The target is a type II toxin-antitoxin system PemK/MazF family toxin from Luteibacter: MGLRSRIRPGMVLVCEFPPQDQIRTGEMTKVRPVVVVNRRMSSRPGLVNVIPISMTPPRVLAPWHVAVPATAMPAGWREKPGTRWAKCDMVATVSIERLRASTRHSRVPVSFVTPETLCAIRTALGYLFEIV

The starting design is a 68-residue minibinder: NILEAFLSMSEDELAEFALAVMIDYSDDDDDADEDMREVFRLADAGDKEGLARFALDVLRRYARRHHQ

Folding the sequences together gives this model.
């Protein structure tokens, strides 16, 4: 609950997407890290747009796949070796109730991507949405 | 005693340990997803003893699977 008023672009959080048996084919599922890409929307203050982060490499690399440093991951998601990919083609609007820092009781500072990485993610979304 | 060692850890340490074990062994396994949600439920409830017992259960189950 305290996280709700602190959500900002570039913040890396854990998102509780629906379980596999509650989605349609190809939709995002499972607990996974996400990057917040918009500031709080006054029109819909309980919703936020997020980009899922996955360690599964894209089969075919595209402009909307952005590498994210492991150091930006929440606590518990940093240790496994490998490249983290922000898959901007899976941008999703979610309730902020699905989001947590790492665990509810964690006192570690909330992680952020670098300004350079956030810029790359925004550029990738521009390609996806065909914005000049 | 492994359980006593786990009980000496903080709730945050226990949750992070269990999540790290599951993430390392996760391969889009639905059981891992359910286990991660259970960690969150126990942490949200403030059930430290339950979390310690679950972390031990996770370690035992996932270590066993990895060797098969």
């Amino acid at each position: 609950m305290g996280l709700r008023s602190r959500i900002r672009p570039g913040m890396v959080l854990v998102c509780e997407f629906p379980p596999q048996d509650q989605i349609r084919t190809g939709e995002m599922t499972k607990v996974r890290p996400v990057v917040v890409v918009n500031r709080r929307m006054s029109s819909r203050p309980g919703l936020v747009n997020v980009i899922p982060i996955s360690m599964t490499p894209p089969r075919v690399l595209a402009p909307w796949h952005v590498a994210v440093p492991a150091t930006a991951m929440p606590a518990g998601w940093r240790e496994k070796p490998g490249t983290r990919w922000a898959k901007c083609d899976m941008v999703a609007t979610v309730s902020i109730e699905r989001l947590r820092a790492s665990t509810r009781h964690s006192r570690v500072p909330v992680s952020f991507v670098t300004p350079e990485t956030l810029c790359a993610i925004r550029t990738a979304l521009g390609y996806l949405f065909e914005i000049v | 005693n492994i359980l006593e060692a786990f009980l000496s850890m903080s709730e945050d340490e226990l949750a992070e340990f269990a999540l790290a074990v599951m993430i390392d062994y996760s391969d889009d396994d639905d059981d891992a997803d359910e286990d991660m949600r259970e960690v969150f439920r126990l942490a949200d409830a403030g059930d430290k003893e339950g979390l310690a017992r679950f972390a031990l259960d996770v370690l035992r189950r996932y270590a066993r699977r990895h060797h098969q």

All structures here are computed, and every verdict on binding is a prediction from a modeled interface, not a measurement.

On the binder's second helix, E16 rests against target A75, and L19 and I23 against target W77. On its third, D33, M36, R37 and F40 gather around target V31, while D44 forms salt bridges with target R100 and R104. Swaps always refer to the binder.

Does E11D/S26D improve binding? Binder E11, on the second helix, has no steady target contact, and loop residue S26 grazes target K80.

No, predicted binding stays about the same, and neither swap is kept. D11 also lacks a steady partner and D26 only brushes target T56, so both probably contribute little.

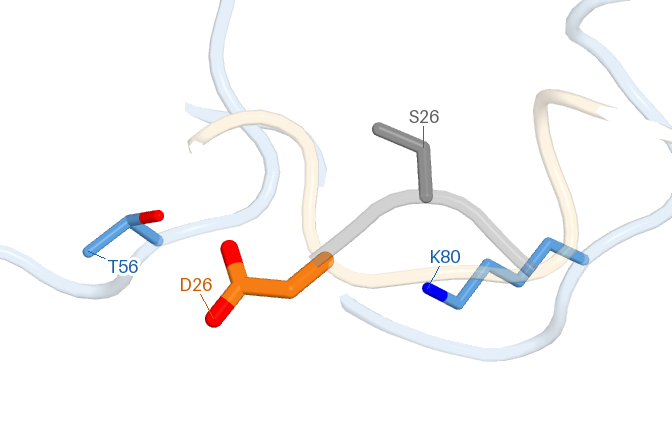
S26D near target T56 and K80, with the old binder laid onto the new pose, the old side chain gray, the new one orange and target residues blue. These views use one predicted model apiece and draw its polar contacts as dashes; the discussion ignores those that don't recur across predictions.

Would dropping R37A/G46N mean missing a better binder? Binder R37 hydrogen-bonds to the backbone of target F17 and lies against target P19 and V31. G46, in a binder loop, has no lasting contact.

No, predicted binding declines, and the variant has no reliable placement. Losing arginine's reach and hydrogen bond is a plausible cause, though G46N may contribute.

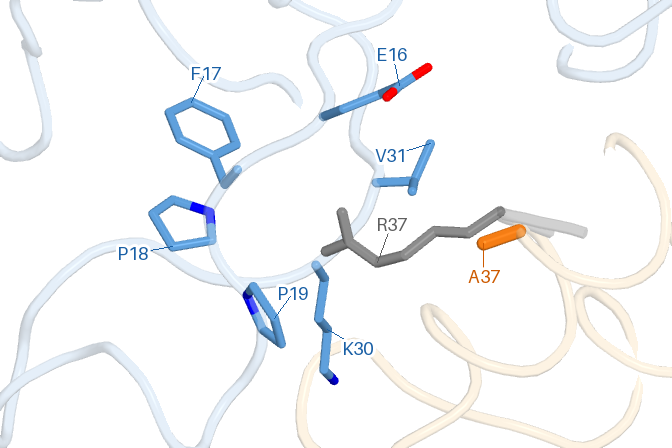
R37A beside target F17, P19 and V31.

Is F40H beneficial, detrimental or neutral? Binder F40 sits against target V14, E16, V31 and R100.

It is predicted to be detrimental. Where this variant docks is uncertain, but the smaller, more polar histidine probably suits the target's valines less well than phenylalanine does.

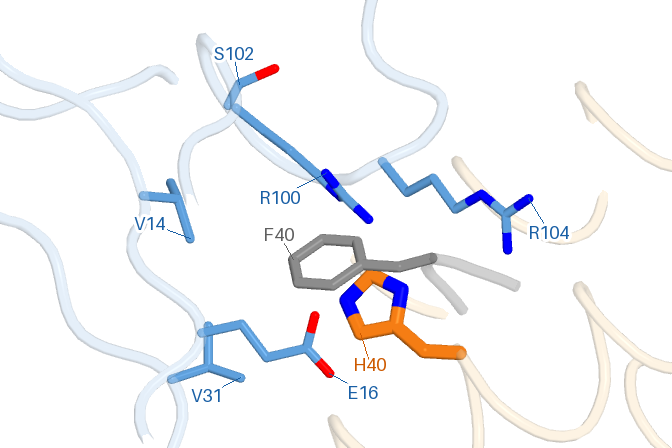
F40H among target V14, E16, V31 and R100.

Is R37Y bad news for binding? It replaces the arginine that touches target F17, P19 and V31.

Yes, binding is expected to weaken, and no dependable arrangement emerges. Tyrosine offers plenty of surface, but its rigid ring may be unable to follow arginine's path to the target backbone.

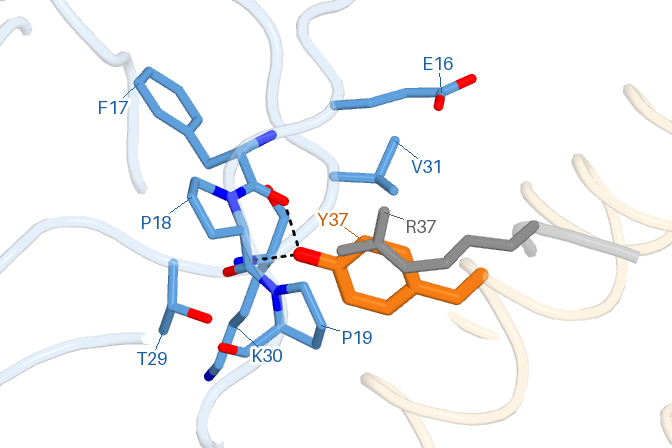
R37Y near target F17, P19, T29 and V31.

Does R37Q make the binder hold on better? The outgoing arginine again bonds to target F17's backbone and leans on target P19 and V31.

No, modeled binding is worse, with the new contacts unresolved. Glutamine can donate hydrogen bonds but is shorter and uncharged. Together, the alanine, tyrosine and glutamine variants suggest that this position needs arginine's particular length and charged tip.

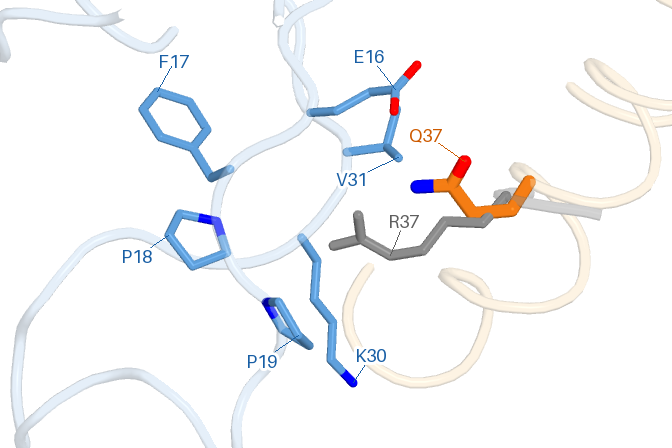
R37Q alongside target F17, P19 and V31.

Would passing over D12S/D33F cost us a better binder? Binder D12, on the second helix, skims target T103, S106 and R107. Binder D33 meets target K30 and hydrogen-bonds to the backbone of target V31.

No, computed binding falls, and the complex cannot be modeled with confidence. Phenylalanine cannot supply aspartate's hydrogen bond or its negative charge beside the lysine, although the two swaps' effects are not separated.

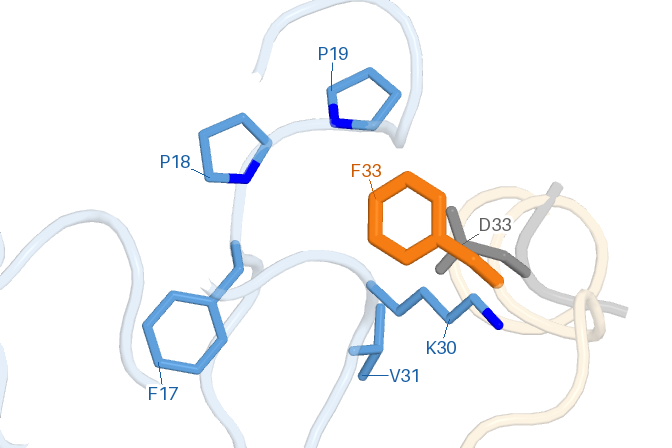
D33F next to target K30 and V31.

Which describes A43R: helpful, harmful or neutral? Binder A43, on the third helix, only just reaches target H105.

Harmful, the prediction says, and the binder's position becomes uncertain. A positive charge may be unwelcome so near target R100 and R104. The starting sequence remains the best design so far.

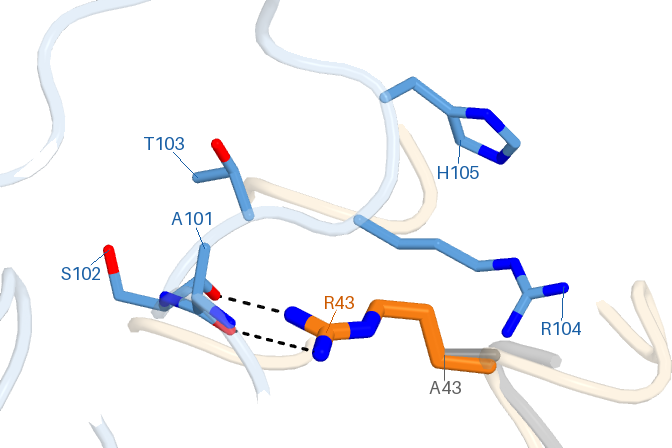
A43R by target T103, R104 and H105.

Does A43Y spell trouble for binding? It replaces the same alanine, with its faint contact to target H105.

No, predicted binding improves, making this the best design so far. Y43 lies against target T103 and R104, and hydrogen-bonds with R104 through both its own backbone and the target's. An uncharged ring apparently covers surface that alanine cannot reach, outweighing binder F40's lost contacts with target E16 and V31.

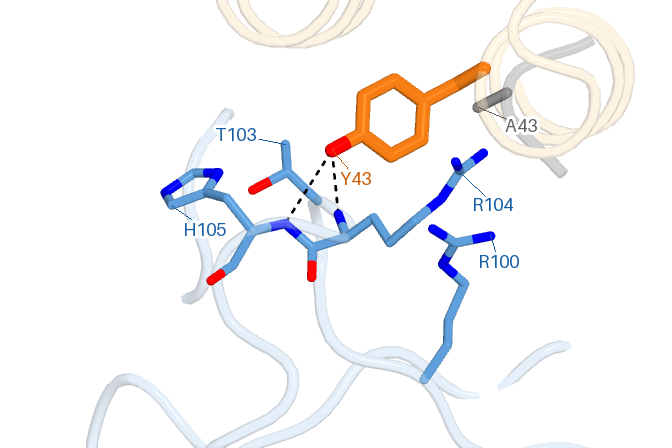
A43Y with target R100, T103, R104 and H105.

With A43Y in place, does E16T/D24E strengthen binding? On the binder's second helix, E16 rests on target A75 and D24 grazes target K80.

Yes, predicted binding rises greatly, and both swaps are carried forward. T16 still meets target A75, E24's backbone hydrogen-bonds to target K80, and binder F40 gains contact with target W77. The helix may settle better along this target loop, but neither swap can be credited alone.

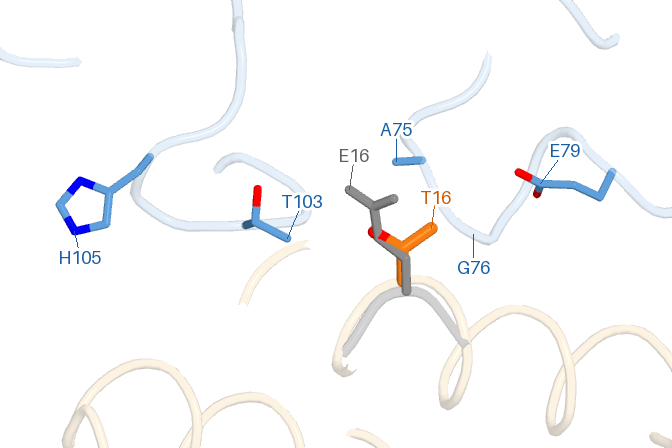
E16T near target A75, G76 and T103.

Would leaving out D12E mean overlooking an improvement? In the best design so far, D12 lightly touches target T103 and H105.

No, expected binding declines. E12 merely brushes target T103 and R104. Binder I23 gains contact with target G76, and binder Y43 with target H105, but Y43 loses its hydrogen bond to target R104's backbone. That loss may explain the decline.

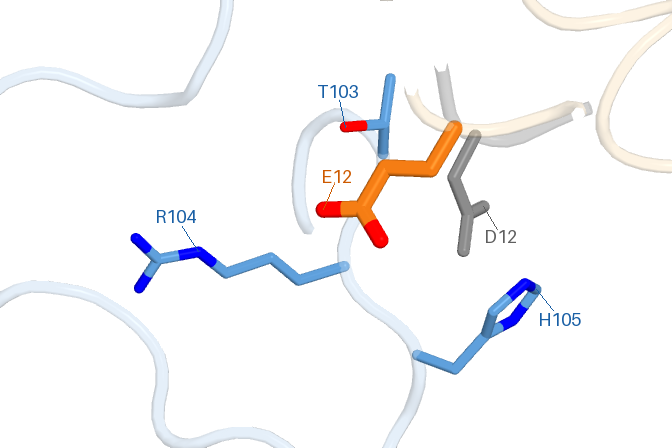
D12E beside target T103, R104 and H105.

Is L19V a gain, a loss or neither? Binder L19 leans on target W77.

Neither: modeled binding is about the same, so leucine stays. V19 touches target G76 and W77, while binder D12 picks up target T103 and binder A20 picks up target G76. Binder I23 loses its backbone bond to target K80, and binder F40 loses target V14. These changes seem to cancel.

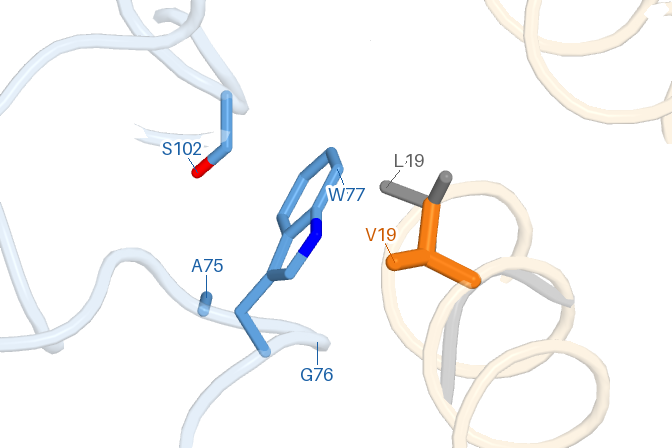
L19V by target G76 and W77.

Is D12T/I23Y bad for binding? Binder D12 skims target T103 and H105. Binder I23 nestles against target W77 and K80, with a hydrogen bond from its backbone to the latter.

Yes, predicted binding is far worse, with no trustworthy placement. Tyrosine may be too bulky for the space beside target W77, though D12T could share the blame.

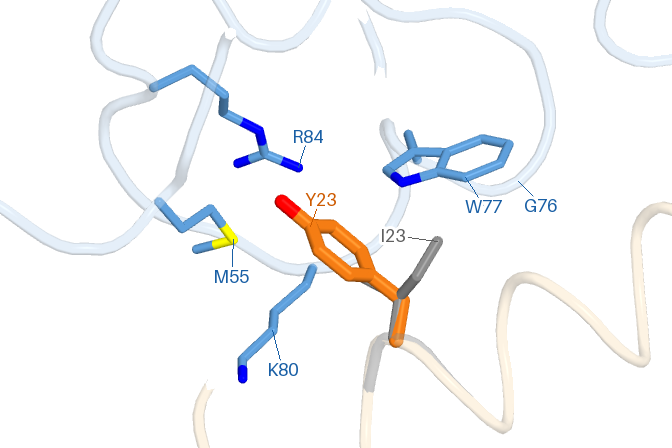
I23Y among target M55, W77 and K80.

Does S26L tighten binding? In the best design so far, the backbone of S26 hydrogen-bonds to target K80.

No, computed binding hardly changes, and serine stays. L26 has no steady target contact, and binder I23 also loses its backbone bond to target K80, suggesting that these bonds add little.

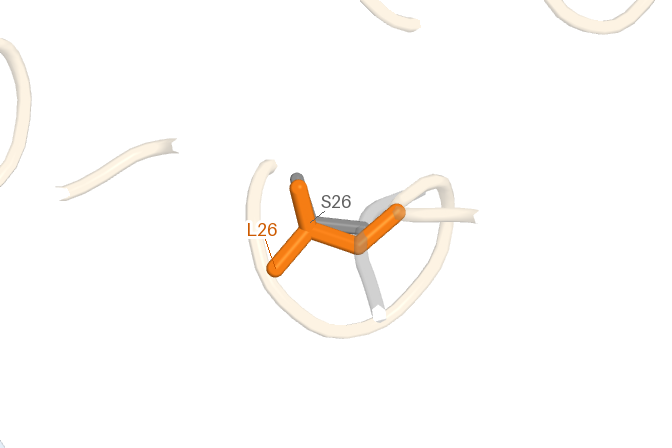
S26L, with no target residue close enough to be drawn.

Would skipping I23V mean missing a better binder? The isoleucine contacts target W77 and K80 and bonds to K80 through its own backbone.

Yes, it is predicted to bind better and becomes the best design so far. V23 keeps both neighbors and adds target M55, though the backbone bond is gone, while binder L19 gains target G76. Trimming one carbon probably lets the helix fit more snugly.

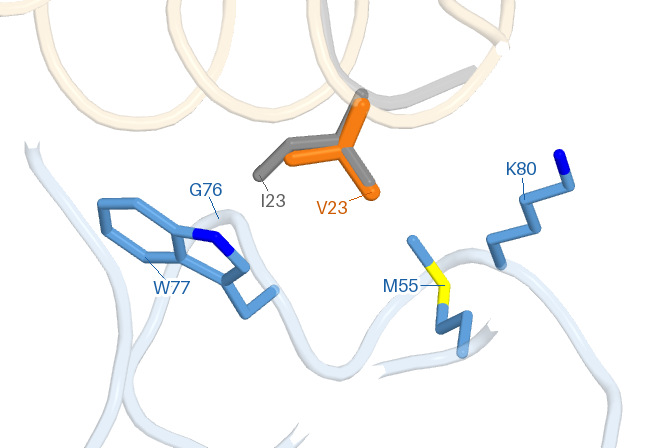
I23V with target M55, G76, W77 and K80.

Should E24Y be called beneficial, detrimental or neutral? Binder E24 hydrogen-bonds through its backbone to target K80.

Neutral, by prediction, so glutamate stays. Y24 lies against target K80 and P81, and binder V23 and S26 gain backbone bonds to K80. However, binder L19 loses target G76 and binder A20 loses target E79, in what looks like an even trade.

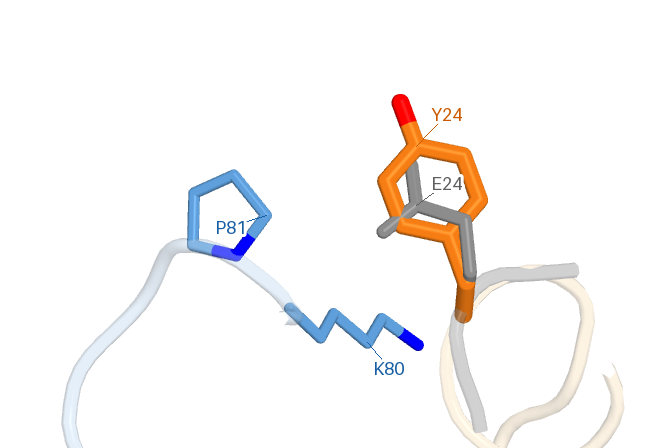
E24Y next to target K80 and P81.

Is D33K/Y43Q bad news for the binder? Its D33 touches target K30 and bonds to target V31's backbone, while its Y43 covers target T103 and bonds to target R104's backbone.

Yes, predicted binding drops sharply, and the docking is uncertain. Lysine may repel target K30, and glutamine gives up the aromatic ring. Either change, or both, could be responsible.

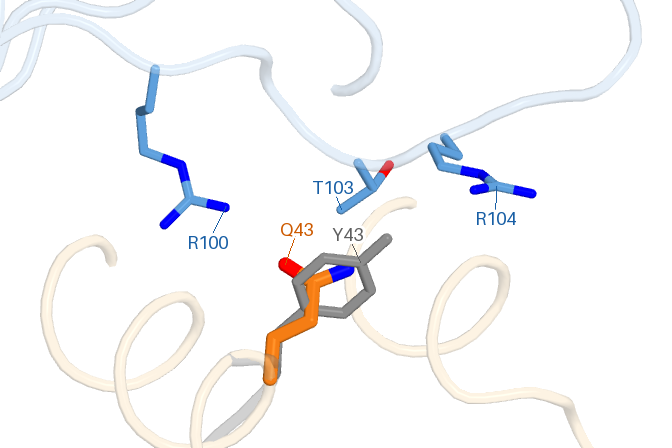
Y43Q near target R100, T103 and R104, with the variant laid onto the earlier design's pose.

Which design comes out best overall? It carries E16T/I23V/D24E/A43Y, has a confidently modeled interface and is predicted to bind far better than the start: NILEAFLSMSEDELATFALAVMVEYSDDDDDADEDMREVFRLYDAGDKEGLARFALDVLRRYARRHHQ

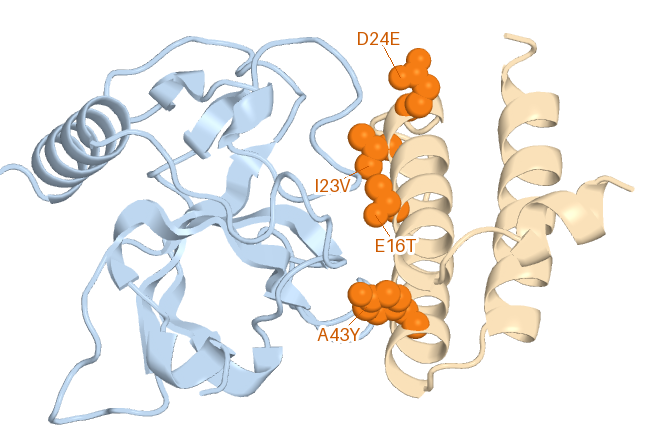
The final complex, with the target pale blue, the binder pale orange and side chains that differ from the start as orange spheres.

What, then, does this target want from a binder?

On the binder's third helix, the predictions favor D33 and R37, which hydrogen-bond to the target backbone at V31 and F17, although D33 is only ever changed alongside another residue. They also favor a nonpolar ring at binder position 40, against target V14 and W77, and tyrosine at 43, along target T103 and R104. Binder M36 adds hydrophobic contact and binder D44 pairs with target R100, but neither is varied.

On the second helix, they favor compact hydrophobic side chains around target W77: leucine or valine at binder position 19, and valine at 23. Binder T16 and E24 are favored as a pair, with T16 hydrogen-bonding to target T103 in the final model. Binder positions 11, 24 and 26 tolerate some change.

The predictions argue against replacing binder R37, and against histidine at 40, arginine at 43 or glutamate at 12. With less certainty, because the evidence comes from paired swaps, they also discourage a bulky ring at 23 and the loss of aspartate at 33.